# Shaping a minibinder against haloacid dehalogenase

The target is a haloacid dehalogenase from Hyphomicrobiales.

Target sequence: MAEDTTKNMHSVWLMPMAEDARMLAAIVAELAQTFGTPRFQVHLTLVEDRPCEEEDLARQLVAVAAGIAPFAADVREIGTSDPFFRAFYARFERAGPVLELKRRAIASIAASQIESFMPHVSLAYGVQDGPRRQAAARQVEERLAGRAVRFDRIAVVRSAQSIPIEDWTVRATIPLG

Starting binder sequence: SEEAKKLLSDILHATFRPANLRIKDLEARGPGPDADAERAVLRQIVRTVQSLFVIYTRLFLINPDDPDASAH

Computed backbone of the complex, before any changes:
């Protein structure tokens, strides 16, 4: 059955510092209540889900994180779109340490291209397009645009679009620095 | 067609939202054998609908020439 093939699906997340994660998680919780959608742990995806052993990925991430101190990045805008996993998100500039982390991740781990990288932190999944989503996005933008989010570690996570959200689990973390 | 995409999207959302809301309600009540059994069935429904959303996205929303669309 297909469940055994998902045990090795992992992704790499850049993680907000605890205080900022709590603030963003409150917004996730508000949106989940409003729209009847799942809650989840806030993160910025550096490497999309792929089959790999978690220990191998954690070893590779030591080099990715090396010498990049914890940093802040400003929320540029709130975006929405129709894909389930890109429904409602805070977008960041493709610049600075977040871009350098992505370059290192591509060099060490993934073959994806830097040109397609759109750094973002999802705030809700599976929110249907419509006037309610549009209004919520503008309200969240009033709260978050220009606000700094601090990131302090990268994580190996058992997660994928094919894994139920409640089953996503952080397997290892590597501090920035 | 746009009509078929909209109908399927509406069906998926109309199933997903109530199932998630019911799961949250059952979690707030705390553990019990009836609540645990109902939550297990609802979790299976949510897993199935999530899988259908992934299929829907790949069939109708992702431009094959847009490599950015699979990130989450």
């Amino acid at each position: 059955m297909a469940e055994d093939t998902t045990k090795n699906m992992h992704s790499v997340w850049l993680m907000p510092m605890a205080e900022d994660a709590r603030m963003l998680a409150a917004i996730v919780a508000e949106l989940a209540q409003t729209f009847g959608t799942p809650r989840f742990q806030v993160h910025l995806t550096l490497v999309e889900d792929r089959p790999c052993e978690e220990e191998d990925l954690a070893r590779q991430l030591v080099a990715v994180a090396a010498g990049i101190a914890p940093f802040a990045a400003d929320v540029r805008e709130i975006g929405t779109s129709d894909p389930f996993f890109r429904a409602f998100y805070a977008r960041f500039e493709r610049a600075g340490p977040v871009l350098e982390l992505k370059r290192r991740a591509i060099a060490s781990i993934a073959a994806s291209q830097i040109e397609s990288f759109m750094p973002h932190v999802s705030l809700a999944y599976g929110v249907q397009d419509g006037p309610r989503r549009q209004a919520a996005a503008r309200q969240v933008e009033e709260r978050l645009a220009g606000r700094a989010v601090r990131f302090d570690r990268i994580a190996v996570v058992r997660s994928a679009q094919s894994i139920p959200i409640e089953d996503w689990t952080v397997r290892a973390t590597i501090p920035l620095g | 067609s746009e009509e078929a995409k909209k109908l399927l999207s509406d069906i998926l959302h109309a199933t997903f939202r109530p199932a998630n809301l019911r799961i949250k309600d059952l979690e707030a009540r705390g553990p019990g054998p009836d609540a645990d059994a109902e939550r297990a069935v609802l979790r299976q429904i949510v897993r199935t609908v999530q899988s259908l959303f992934v299929i829907y996205t790949r069939l109708f929303l992702i431009n094959p020439d847009d490599p950015d669309a699979s990130a989450h």

Every structure and effect described here is computed rather than measured.

## The two helices

What does H13T do in helix 1, where the binder's His13 lies against target Gly126 and Gln128 and hydrogen-bonds to the Gly126 backbone?

It is predicted to destabilize the complex severely, so the starting design remains the reference, the best design so far. The mutant cannot be placed reliably on the target. Threonine is probably too short to make histidine's hydrogen bond.

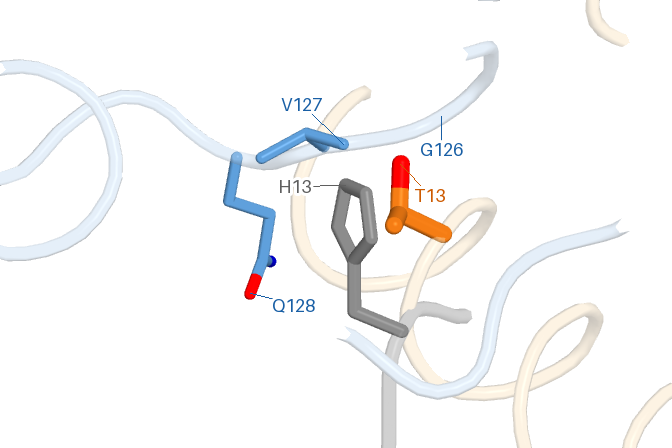
H13T beside target Gly126, Val127 and Gln128, with the old side chain gray, the new one orange and target residues blue. Here and below, any dashes link polar atoms that lie close in one sampled model; only those that persist from model to model count as bonds in the text.

The binder's Phe53, in helix 2, rests on target Phe84. How does F53M fare?

The edit is predicted to be tolerated without benefit, and the reference stands. Methionine also meets target Phe84, suggesting that a flexible nonpolar chain can stand in for the ring.

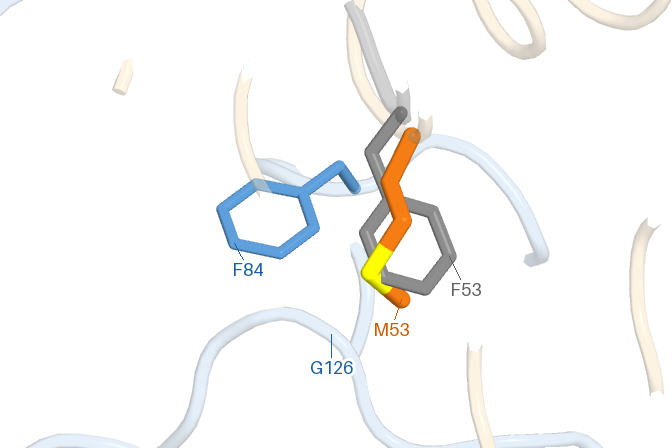
F53M with target Phe84 and Gly126.

What follows from R47V, which replaces a helix 2 arginine that touches target Pro164?

The modelled interface improves greatly, and this mutant becomes the reference. Valine fits against target Ser162, Ile163 and Pro164, while binder Lys24 gains a salt bridge to target Glu166. The gain may reflect both the compact nonpolar fit and these adjustments nearby.

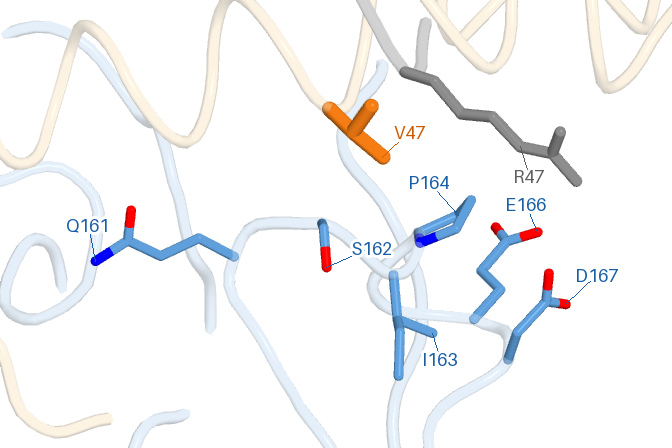
R47V with target Gln161 through Pro164, Glu166 and Asp167.

In helix 1, binder Leu21 covers target Gly36. What is the effect of L21S?

It is expected to reduce affinity, so leucine stays. Serine only grazes target Gly36, and the salt bridge from binder Lys24 disappears. Glycine leaves its backbone exposed, and a larger nonpolar side chain probably covers it better.

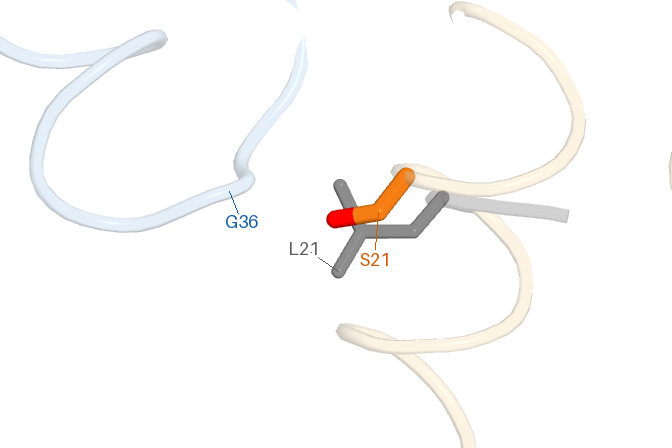
L21S opposite target Gly36.

What happens with H13T+D66N, which changes both the histidine bonded to target Gly126 and a binder loop aspartate hydrogen-bonded to target Ser116?

The pair is predicted to be highly damaging and is dropped. No dependable arrangement of the complex emerges. H13T behaved similarly alone, so it may account for the loss, leaving the effect of D66N unknown.

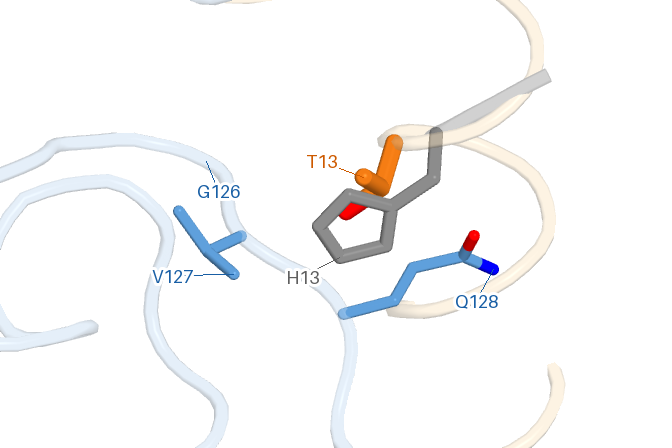
The H13T edit of H13T+D66N, with target Gly126, Val127 and Gln128.

Binder Val47 lies along target Ser162, Ile163 and Pro164. How does V47E compare?

The modelled interface deteriorates sharply, and valine is retained. Of those three partners glutamate keeps only Pro164, and binder Lys24 loses its salt bridge. A negative charge plausibly sits poorly near target Glu166 and Asp167.

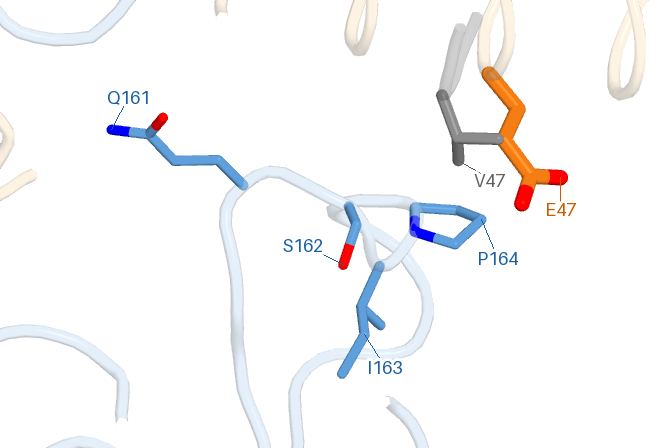
V47E with target Gln161 through Pro164.

What does K24L do, given that this helix 1 lysine pairs with target Glu166?

Affinity is expected to rise, and the edit joins R47V in the reference. Leucine settles against target Ala32, Gln33 and Arg39. This packing apparently outweighs the salt bridge, and removing a positive charge near target Arg39 may help too.

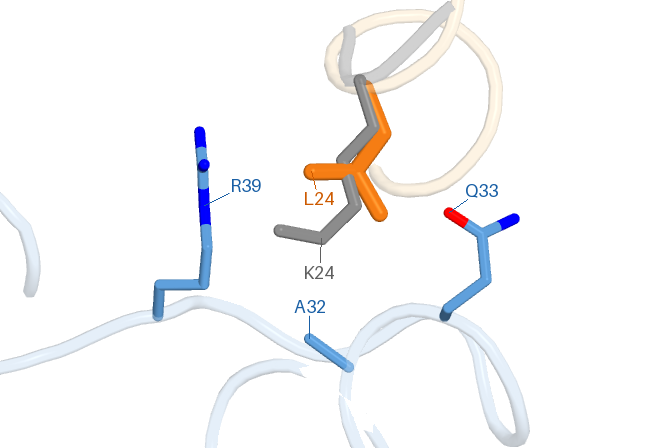
K24L with target Ala32, Gln33 and Arg39, the old binder overlaid on the new pose.

Binder Ser51, in helix 2, just brushes target Gln161. Does S51Q change anything?

The modelled interface is essentially unchanged, and serine stays. Glutamine makes only glancing contact with target Gln161 and Ser162, so this position seems peripheral.

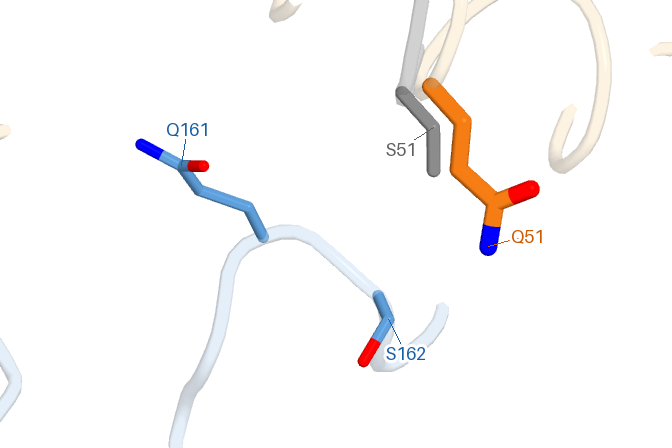
S51Q near target Gln161 and Ser162.

With Leu24 now in the binder, what comes of V47R, which returns arginine to the site where valine touches target Ser162, Ile163 and Pro164?

The reversal is predicted to be tolerated, though the reference keeps valine. Arginine again contacts only target Pro164, so packing alone cannot explain valine's earlier large advantage. That advantage may have depended on binder Lys24, which gained a salt bridge when valine first came in.

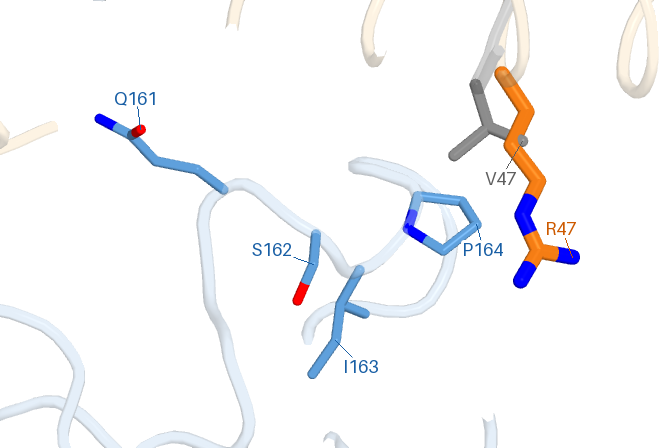
V47R with target Gln161 through Pro164.

Binder Leu24 meets target Ala32, Gln33 and Arg39, while binder Asp66 lightly touches target Ser116. How does L24V+D66S fare?

Together the edits are predicted to destabilize the complex, and neither is kept. Neither new residue stays in contact with the target. Valine's shorter reach is a likely cause, although the two edits are not tested separately.

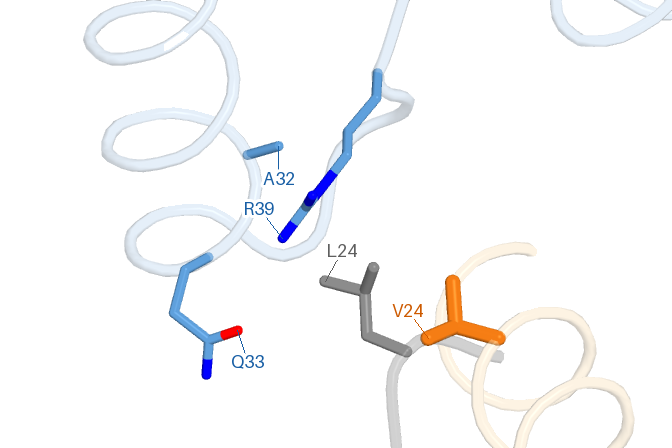
The L24V edit of L24V+D66S, with target Ala32, Gln33 and Arg39.

## The C-terminal loop

The binder's Asp68 forms a salt bridge with target Lys102 and a hydrogen bond with target Ser116, close to the like charge of target Glu48. What does D68E do?

Little change in affinity is expected, and the reference holds. Glutamate keeps the salt bridge, hydrogen-bonds to target Ser112 and, through its backbone, to target Arg86, and lies against target Ser112, Ser116 and Phe117. The nearby like charge remains, and the added contacts bring no evident gain.

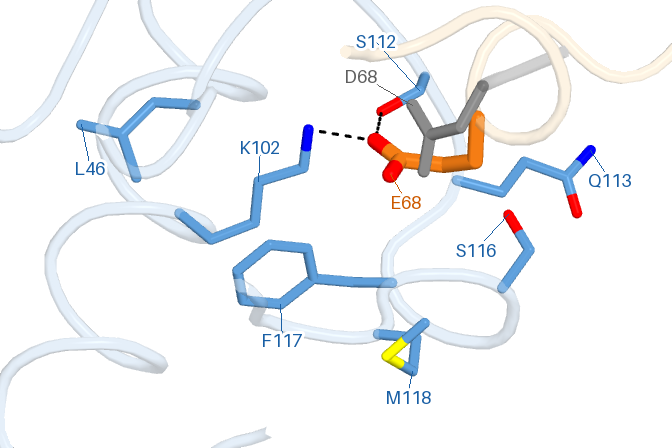
D68E with target residues including Lys102, Ser112, Ser116 and Phe117.

And what about D68V, which removes that aspartate's charge from between target Lys102 and Glu48?

This edit is also predicted to be tolerated and is not adopted. Valine touches target Ser116, and its backbone bonds to target Arg86. Losing an attraction and a repulsion together may roughly cancel out.

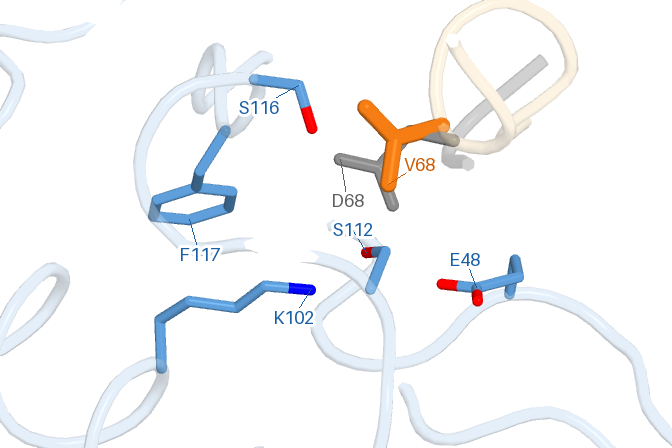
D68V with target Glu48, Lys102, Ser112, Ser116 and Phe117.

## Helix 2 and the loop beyond it

Binder Thr57, in helix 2, sits on target Pro83 and hydrogen-bonds to the backbone of target Phe84, while binder Asp68 pairs with target Lys102. What results from T57D+D68E?

The combination is predicted to be advantageous, and both edits enter the reference. Asp57 keeps threonine's contacts, and Glu68 makes much the same ones as in the single mutant. Since D68E alone was neutral, the gain probably comes from Asp57 or from the pairing. A carboxylate may accept a stronger hydrogen bond from the target backbone.

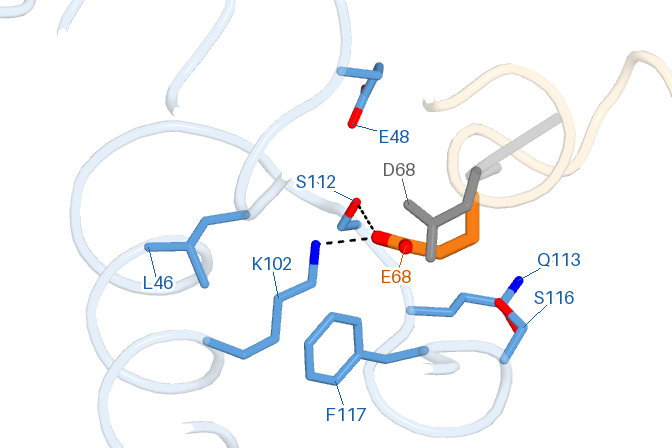
The D68E edit of T57D+D68E, with target residues including Glu48, Lys102, Ser112 and Ser116.

Binder Gln50 lies against target Phe84 and Ile165 and bonds to the backbone of target Gln161. How does Q50I compare?

The modelled interface holds level, so glutamine remains. Isoleucine keeps both nonpolar partners but gives up the hydrogen bond. Extra packing elsewhere, including binder Phe16 on target Thr37 and Gly126, may compensate.

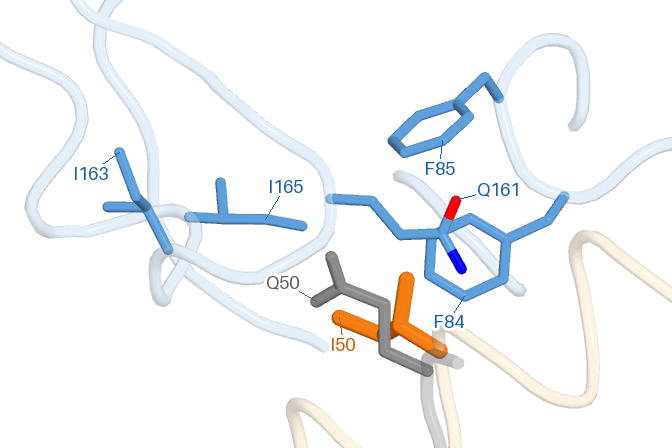
Q50I with target Phe84, Phe85, Gln161, Ile163 and Ile165.

What does D57V do to the binder, whose aspartate touches target Pro83 and bonds to the backbone of target Phe84?

It is expected to reduce affinity greatly, and aspartate is kept. Valine still meets target Pro83, but its side chain cannot hydrogen-bond. Threonine and aspartate both make that bond, which points to it as the key feature here.

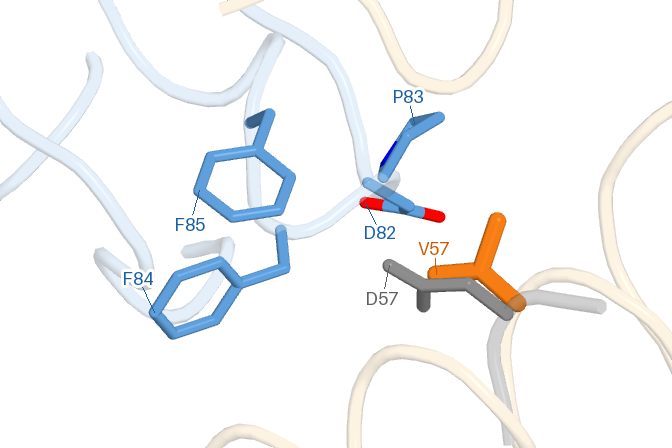
D57V with target Asp82 through Phe85.

In the loop, binder Ser70 bonds through its backbone to target Gln161. What is the effect of S70N?

The predicted effect is neutral, leaving the reference as it is. The bond persists, presumably because it needs no particular side chain. Binder His72 trades packing against target Trp13 and Tyr125 for contacts with target Ser159.

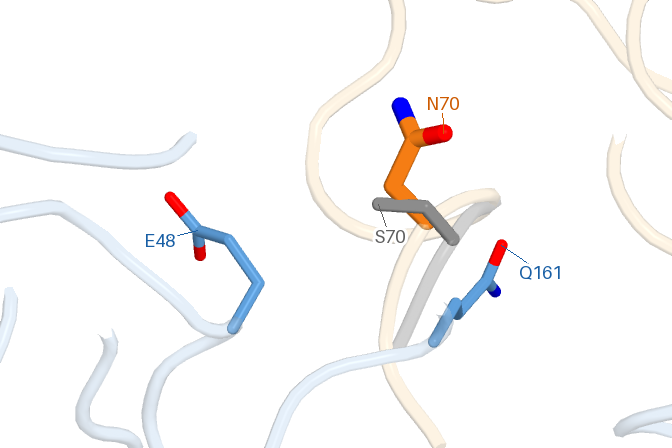
S70N with target Glu48 and Gln161.

## The whole interface

The best design overall carries K24L+R47V+T57D+D68E. Its interface is modelled with confidence, and the edits together are predicted to stabilize the complex greatly relative to the start.

Final binder sequence: SEEAKKLLSDILHATFRPANLRILDLEARGPGPDADAERAVLRQIVVTVQSLFVIYDRLFLINPDDPEASAH

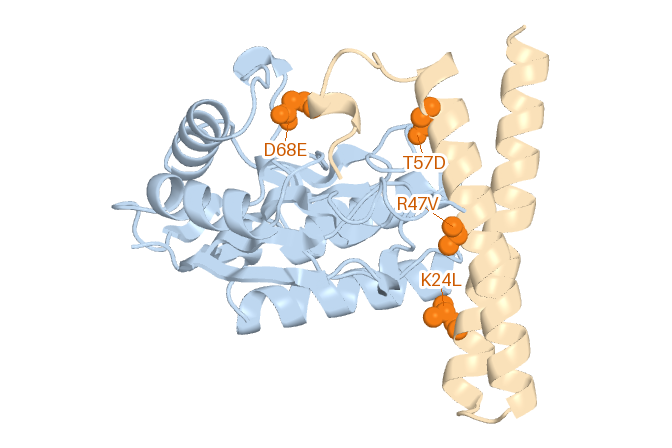
The final complex, with the target pale blue, the binder pale orange and side chains that differ from the start as orange spheres.

On the binder's first helix, the predictions favor histidine at 13 to reach the backbone of target Gly126, leucine at 21 over target Gly36, and leucine at 24 against target Ala32, Gln33 and Arg39. On the second, they favor a hydrogen-bonding side chain at 57, with aspartate doing best alongside Glu68. Valine suits position 47 beside target Pro164, although arginine does about as well once Leu24 is present.

Binder positions 50, 51, 53, 68 and 70 accept the replacements tried, and extra contacts there need not help. The predictions argue against shorter side chains at 13, 21 and probably 24, a negative charge at 47, and a side chain at 57 that cannot hydrogen-bond.